Refining a minibinder against UreD

The target was UreD, an accessory protein that helps urease mature, from an unclassified Devosia; the sequence used may cover only one domain. The binding site was a patch of strands bordered by loops and a helix.

Target sequence: MLINTAGGITGGDQIDWSAEVSPRGKLVVTTQACERSYRSTGDTALVRAKLRVGAGAHLDWLPQETILFAGSKLSRTLDITLEPAATLTAIEAVLLGRDAMGEEARDAMFSDNWRIYRGDRLLHAEATRLTGDGSERDGLSLLDGCRAFASILHVATNADMANIVLDRLRLQHTGKDMIAASANGERLVIRAMAPTGLALRRLIVPTLLELTGAGDLPRLWHL

Starting binder, 65 residues: MSKAIFEFLARFSLELLLEFLQNMDREQLLSLYDLFAENRDEMGFDEDEQDELFRSFKQQIEKKR

Predicted structure:
Amino acid sequence: MLINTAGGITGGDQIDWSAEVSPRGKLVVTTQACERSYRSTGDTALVRAKLRVGAGAHLDWLPQETILFAGSKLSRTLDITLEPAATLTAIEAVLLGRDAMGEEARDAMFSDNWRIYRGDRLLHAEATRLTGDGSERDGLSLLDGCRAFASILHVATNADMANIVLDRLRLQHTGKDMIAASANGERLVIRAMAPTGLALRRLIVPTLLELTGAGDLPRLWHL
Amino acid sequence: MSKAIFEFLARFSLELLLEFLQNMDREQLLSLYDLFAENRDEMGFDEDEQDELFRSFKQQIEKKR
């Protein structure tokens, strides 16, 4: 369990996480609470994670949602090296402000860069940017004012297994849910959005249960 | 949140984005069409992919009349 005892993230902070999973081992990483990113006076907060997953091992990288408040500036990187036959489930979930607070995520800037290797080979690279703006102040709301976003990466042992998992996921979702999945080789990408953090969890928890190495989730992720 | 919504969706593969469009109602599709049209230069799609995307928008909007 990862704990930020500083009570949040603000500009100029630098946080580094690292872990190694022994061969054929299983590790579940999560956070005790949602991470809060507060207004920055100029500097971007940096959060870096670097992990190795040993041969035939599995990593569930399941940090809880990150809440971005007005004027926050946060940059994240996630570097994972998978040894042969290693598998992975990783999530990044972001909330732009809080519905009950009446405060928007105006001028919030979030950047997230994932690099996932199989040995020396780059298997997956992704760059995400989310910018909060003030458009919702004008009473304009696109897609019921969606403020919650999630991206999930699953790396299976091979492409056949990735496609089997994709087929299972597609049996779970109705034609009205703002969640979708696709496979490319040994990896699955799932993306979801929702108006609230609770609505987002309702979409992604069933998906995560299908993807975890143990077939289980940390208690903090349960609905 | 219009900018964040565009930024999130614009990074999807075309296949995944087209799947999302099928899940939307007419009002959502009309709003999203305008948002994508306003930001054509910031999409990661080439011209053929953009043509397919906007064609799919129009088909879905008409289907849900």
């Amino acid at each position: 369990m990862l704990i930020n005892t500083a009570g949040g993230i603000t500009g100029g902070d630098q946080i580094d996480w690292s872990a190694e999973v022994s061969p054929r081992g299983k590790l579940v990483v999560t956070t005790q609470a949602c991470e809060r990113s507060y207004r920055s006076t100029g500097d971007t907060a940096l959060v870096r994670a670097k992990l190795r997953v040993g041969a035939g091992a599995h990593l569930d990288w399941l940090p809880q949602e990150t809440i971005l408040f007005a004027g926050s500036k946060l940059s994240r990187t996630l570097d994972i090296t998978l040894e042969p036959a290693a598998t992975l489930t990783a999530i990044e979930a972001v909330l732009l402000g809080r519905d009950a607070m009446g405060e928007e995520a105006r001028d919030a800037m979030f950047s997230d860069n994932w690099r996932i290797y199989r040995g020396d080979r780059l298997l997956h690279a992704e760059a995400t940017r989310l910018t909060g703006d003030g458009s919702e102040r004008d009473g304009l709301s696109l897609l019921d004012g969606c403020r919650a976003f999630a991206s999930i990466l699953h790396v299976a042992t091979n492409a056949d297994m990735a496609n089997i998992v994709l087929d299972r996921l597609r049996l779970q979702h109705t034609g009205k849910d703002m969640i979708a999945a696709s496979a490319n080789g040994e990896r699955l990408v799932i993306r979801a959005m929702a108006p609230t953090g609770l609505a987002l969890r309702r979409l992604i928890v069933p998906t995560l249960l299908e993807l975890t190495g143990a077939g289980d989730l940390p208690r903090l992720w349960h609905l | 949140m219009s900018k964040a919504i565009f930024e999130f969706l614009a990074r999807f593969s075309l296949e995944l984005l087209l799947e999302f469009l099928q899940n939307m109602d007419r009002e959502q599709l009309l709003s999203l069409y305008d948002l994508f049209a306003e930001n054509r230069d910031e999409m990661g799609f080439d011209e053929d992919e953009q043509d397919e995307l906007f064609r799919s928008f129009k088909q879905q909007i008409e289907k849900k009349r």

The binder's first helix lay against target residues T131, F149 and M193, its second ran past A180 and R170, and its third reached L143. All structures and binding effects described here were inferred by computation, and none was observed experimentally.

1. The L9M/L32A mutant was predicted to bind far less well than the starting design. Binder L9 had rested on target M193, and L32 had grazed target L142. The mutant could not be placed reliably on the target. A more flexible chain at 9 or a smaller one at 32 may have loosened the hydrophobic packing, but their effects could not be separated.

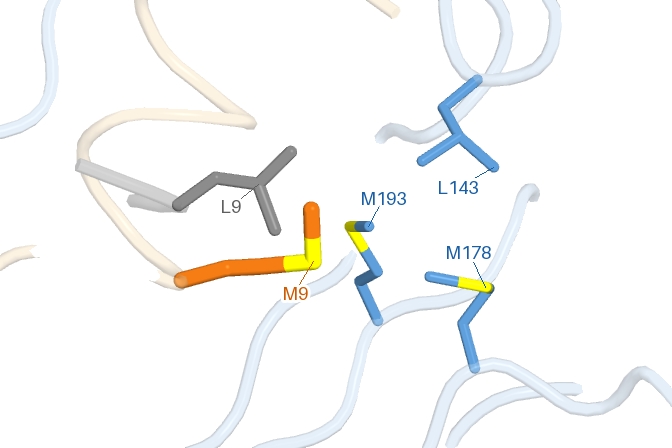
L9M near target L143, M178 and M193, with the old side chain in gray, the new one in orange and target residues in blue. Here and below, any dashes link polar atoms that lie close in one sampled model; the text goes by what most predictions agree on, which may be fewer bonds.

2. Once F8I/N23Y was introduced, the binder became much weaker in the prediction. Binder F8, in the first helix, had lain against target L130, F149, A150, R191, A192 and M193, while N23, in the second, had hydrogen-bonded to the target's D177 backbone. No dependable binding mode emerged. Isoleucine may have underfilled the ring's space, though the bulky tyrosine could also have been responsible.

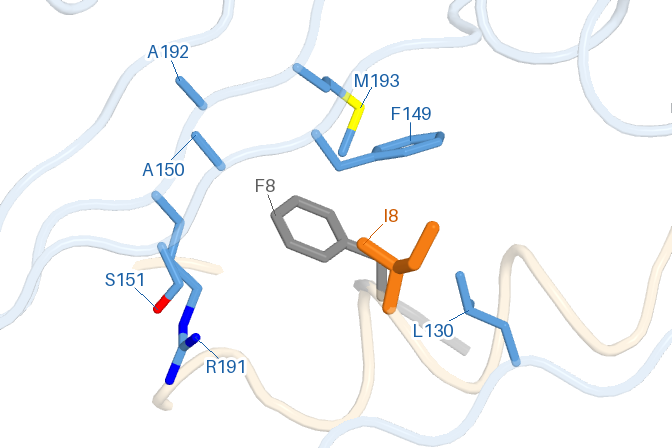
F8I among target L130, F149, R191 and M193.

3. There was reason to expect that F8M/F12R made binding far weaker. Both binder rings had touched target R191, and without them the model found no convincing complex. Methionine lacks a flat aromatic face, and arginine at loop position 12 would bring a positive charge near R191, so either replacement could have hurt.

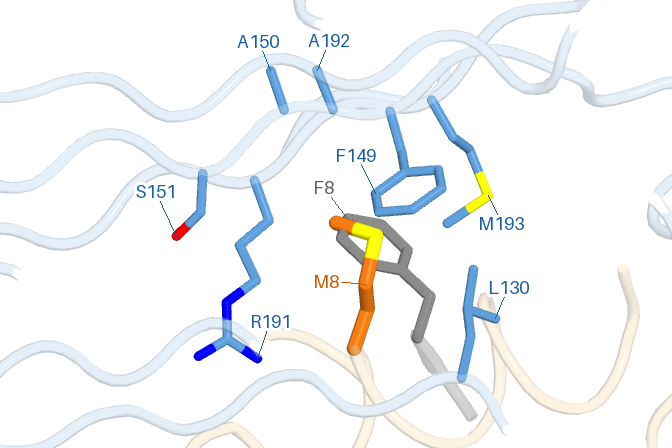
F8M beside target F149, A150, R191 and M193.

4. The M1S/S31D mutant's predicted binding paralleled that of the starting design. At the binder's tip, a backbone hydrogen bond to target S135 gave way to a hydrogen bond to D133. In the third helix, D31 settled against target L142, which serine had only brushed. However, binder A4 lost its backbone bond to target T131, and F8 lost contact with target L130. Gains and losses may have cancelled, and neither replacement was kept.

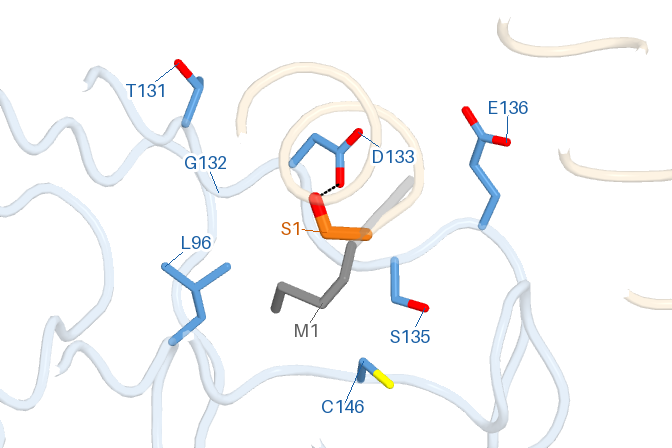
M1S near target D133 and S135.

5. With A4I, the binder became weaker in the model. Alanine in the first helix had touched target F149 and shared a backbone hydrogen bond with T131. Isoleucine reached target L96, T131, G132 and F149, but the bond disappeared, as did the contacts of binder K3, F8 and L9 with target T131, L130 and M193, respectively. The larger side chain probably propped the helix away from the surface.

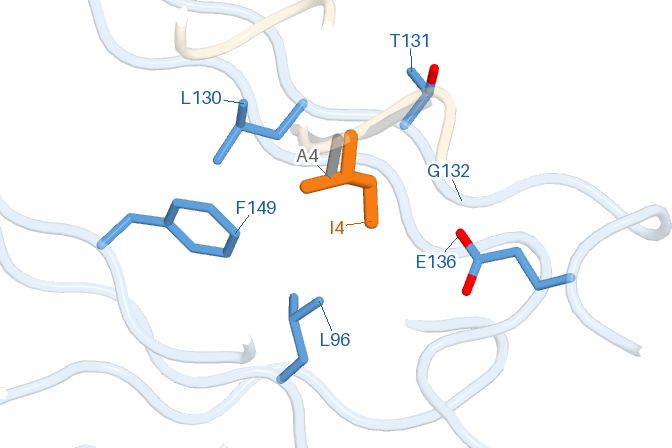
A4I beside target L96, T131, G132 and F149.

6. F8L/Q28F was expected to weaken binding greatly. It removed the broad ring at binder position 8 and put a ring at 28, where glutamine had leaned on target L143. The mutant's position on the target was uncertain. Leucine may have been a poor substitute for phenylalanine despite being hydrophobic, but the second replacement prevented a firm conclusion.

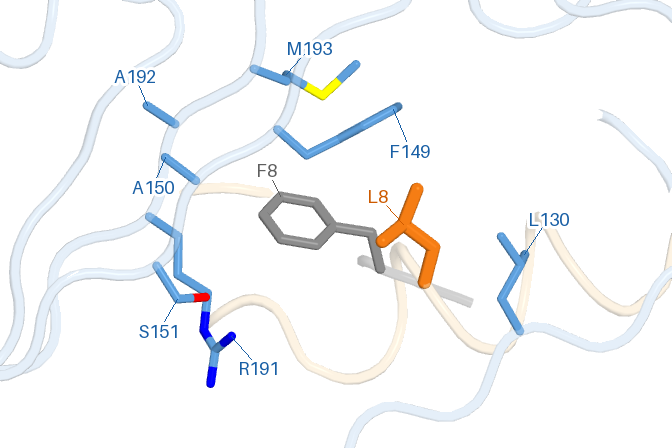
F8L among target L130, F149, R191 and M193.

7. The D25K mutant outperformed the starting design in predicted binding. Aspartate in this binder loop had made no consistent contact, and lysine only just reached target D177. Binder I5, L16 and E19 gained packing against target L143, S182 and R170, respectively, while A4 and N23 lost their hydrogen bonds to the target. Reversing the charge near acidic D177 plausibly helped, although so light a contact could not establish that. This mutant became the best design so far.

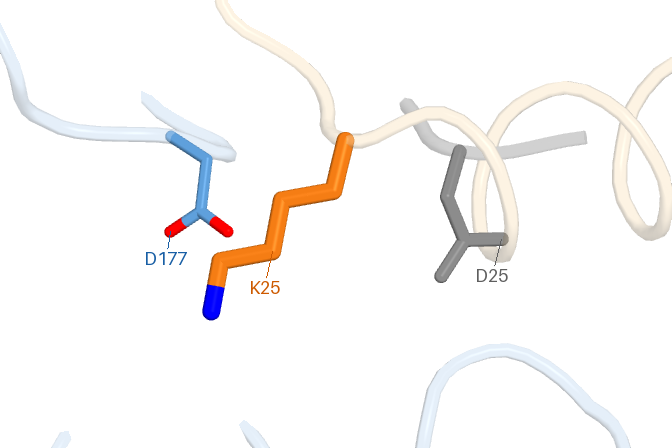
D25K next to target D177.

8. Once E7D was added, the modelled binder became far weaker than the best design so far. Glutamate in the first helix had packed against target L130 and T131, hydrogen-bonding to both the backbone and side chain of T131. With aspartate, no reliable complex formed in the model. The charge was unchanged, which suggested that these bonds needed glutamate's extra reach.

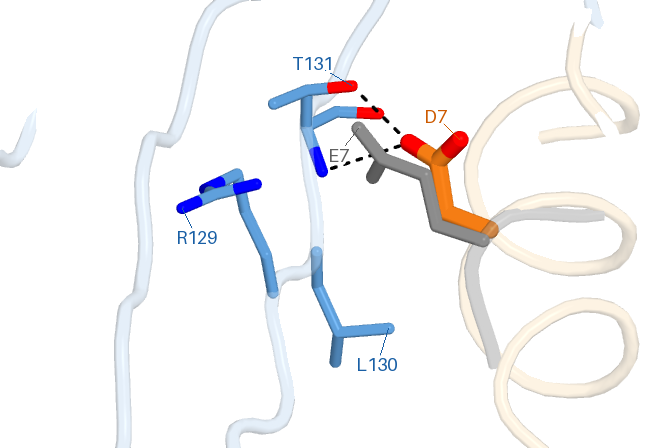
E7D beside target R129, L130 and T131.

9. There was reason to expect that S2A/Q28H made binding stronger than in the best design so far. Binder position 2 remained at the fringe of the interface. H28 kept glutamine's contact with target L143, added packing on M178, and hydrogen-bonded to D144 and D177; binder K25 also gained a backbone bond to D177. A ring able to donate hydrogen bonds seemed well suited to this partly greasy, partly acidic patch, though neither replacement was tested alone. Both were carried forward with D25K.

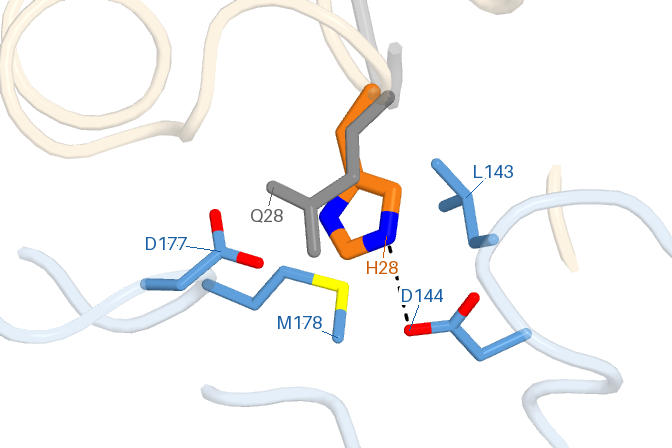
Q28H among target L143, D144, D177 and M178.

10. The M1D/L16V mutant's computed binding fell far short of the best design so far. Binder M1 had by then come to rest on target L96 and R147, while L16, in the second helix, covered target A180, A181, S182 and R191. The mutant had no trustworthy placement. A charge near L96, or a shorter side chain over the strands, could each have cost nonpolar contact.

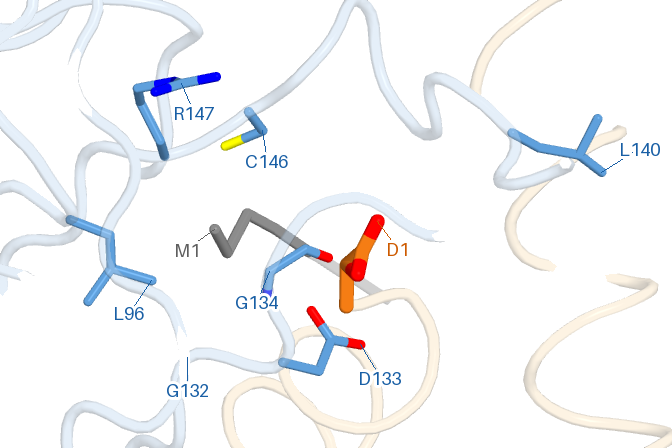
M1D overlaid on the earlier design's pose, near target L96, D133 and R147.

11. With L32Q, the predicted binding became much weaker than that of the best design so far. Leucine in the binder's third helix had packed against target L143, and the glutamine mutant could not be docked with confidence. A polar amide probably spoiled this leucine-to-leucine contact, and it may also have disturbed the binder's own core.

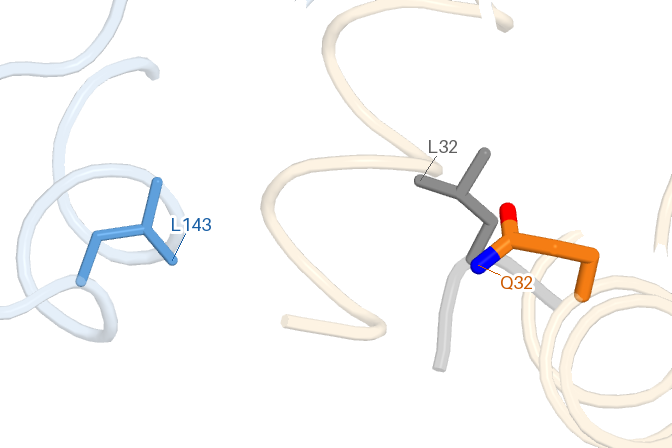
L32Q next to target L143.

12. L16I was expected to make binding far weaker than in the best design so far. Isoleucine touched the same target residues as leucine, so its own contacts did not explain the drop. Elsewhere, binder F20 gained contact with target R191, but A4, I5 and F8 lost theirs with target F149, C146 and R191, respectively. Branching close to the backbone, a feature shared with the earlier valine, may have shifted how the helices sat.

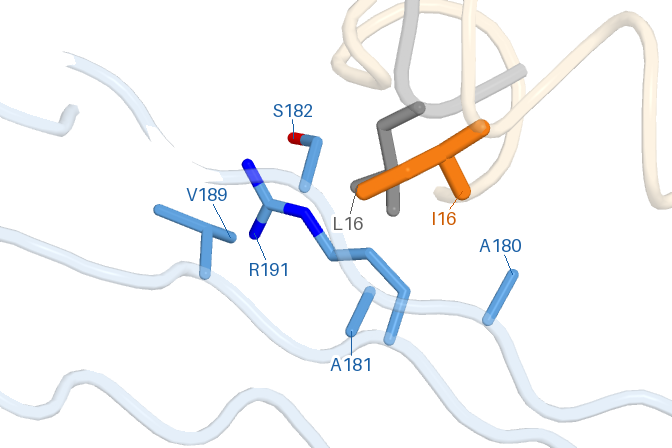
L16I over target A180, A181, S182 and R191.

13. The F8V mutant's predicted binding lagged far behind the best design so far. Binder F8 had spanned target L130, F149, A150, R191 and M193, and valine left no credible binding mode. Here the replacement stood alone, so the loss could be assigned to position 8. Together with the isoleucine, methionine and leucine mutants, it suggested a need for a large, flat ring.

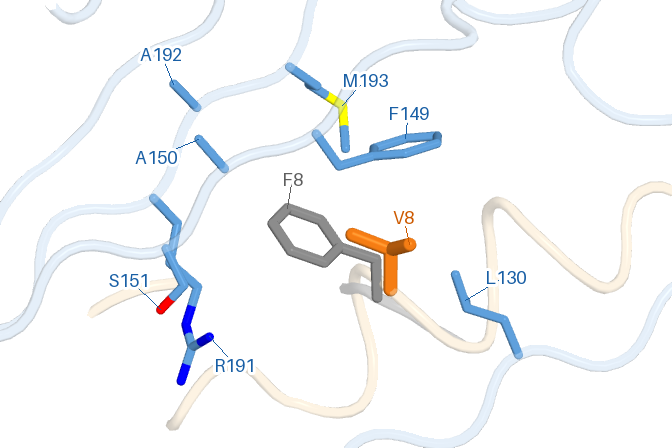
F8V among target L130, F149, R191 and M193.

14. Once S31D was introduced by itself, the modelled binder became tighter than the best design so far. Serine had only skimmed target L142 and L143. Aspartate packed on L142 and hydrogen-bonded to the L143 backbone, and binder H28 gained packing against target D177. The carboxylate probably helped anchor the third helix to this loop. The same replacement had brought no net gain alongside M1S, in a design lacking K25 and H28, so context seemed to matter. This time it was kept.

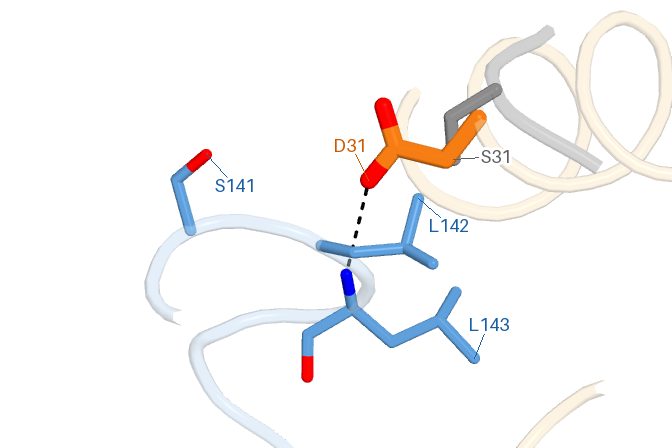
S31D beside target S141, L142 and L143.

15. There was reason to expect that E19K/F20Y made binding much weaker than in the best design so far. In the second helix, binder E19 had formed a salt bridge with target R170, and F20 had nestled against target M178, I179, A180 and M193. The mutant's placement was unreliable. Lysine could have repelled R170, or the tyrosine hydroxyl could have intruded on a nonpolar patch. Neither replacement was retained.

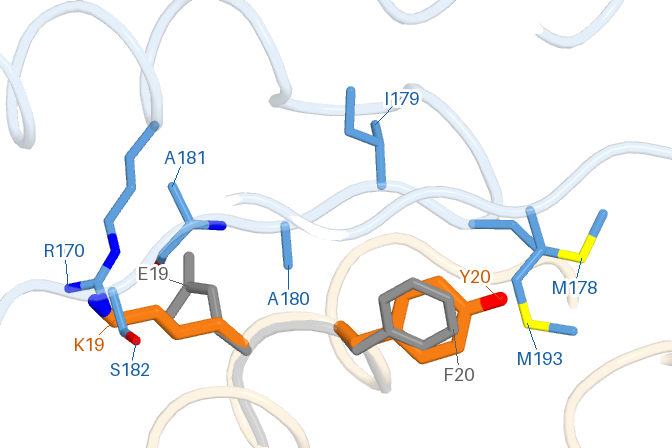
E19K/F20Y overlaid on the earlier design's pose, near target R170, M178, A180 and M193.

The best design overall carried S2A/D25K/Q28H/S31D. It was predicted to bind far better than the starting design, with a confidently modelled interface.

Final binder: MAKAIFEFLARFSLELLLEFLQNMKREHLLDLYDLFAENRDEMGFDEDEQDELFRSFKQQIEKKR

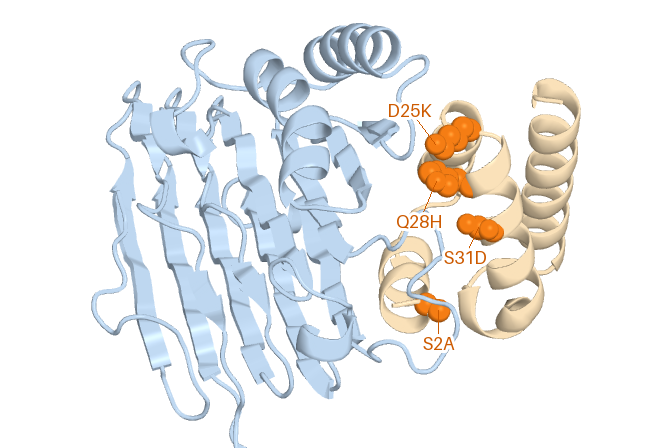
The final complex, with the target in pale blue, the binder in pale orange and the side chains that differ from the start as orange spheres.

For this target, the predictions favored a hydrophobic center, with phenylalanine at binder position 8 over target F149, R191 and M193, leucine at 16 and 32, and a small residue at 4. Binder I5, L9, F12 and F20 added to that packing, though none was tested alone. Around it, they favored glutamate at 7 to reach target T131, and the best design retained E15 and E19 opposite target R170. The predicted gains came at the edge of the site, in designs with lysine at 25 and histidine at 28 near acidic target D177 and D144, and aspartate at 31 against the target's L143 backbone. The predictions argued against shrinking the ring at 8, adding bulk at 4, shortening the acid at 7, branching near the backbone at 16 or making 32 polar.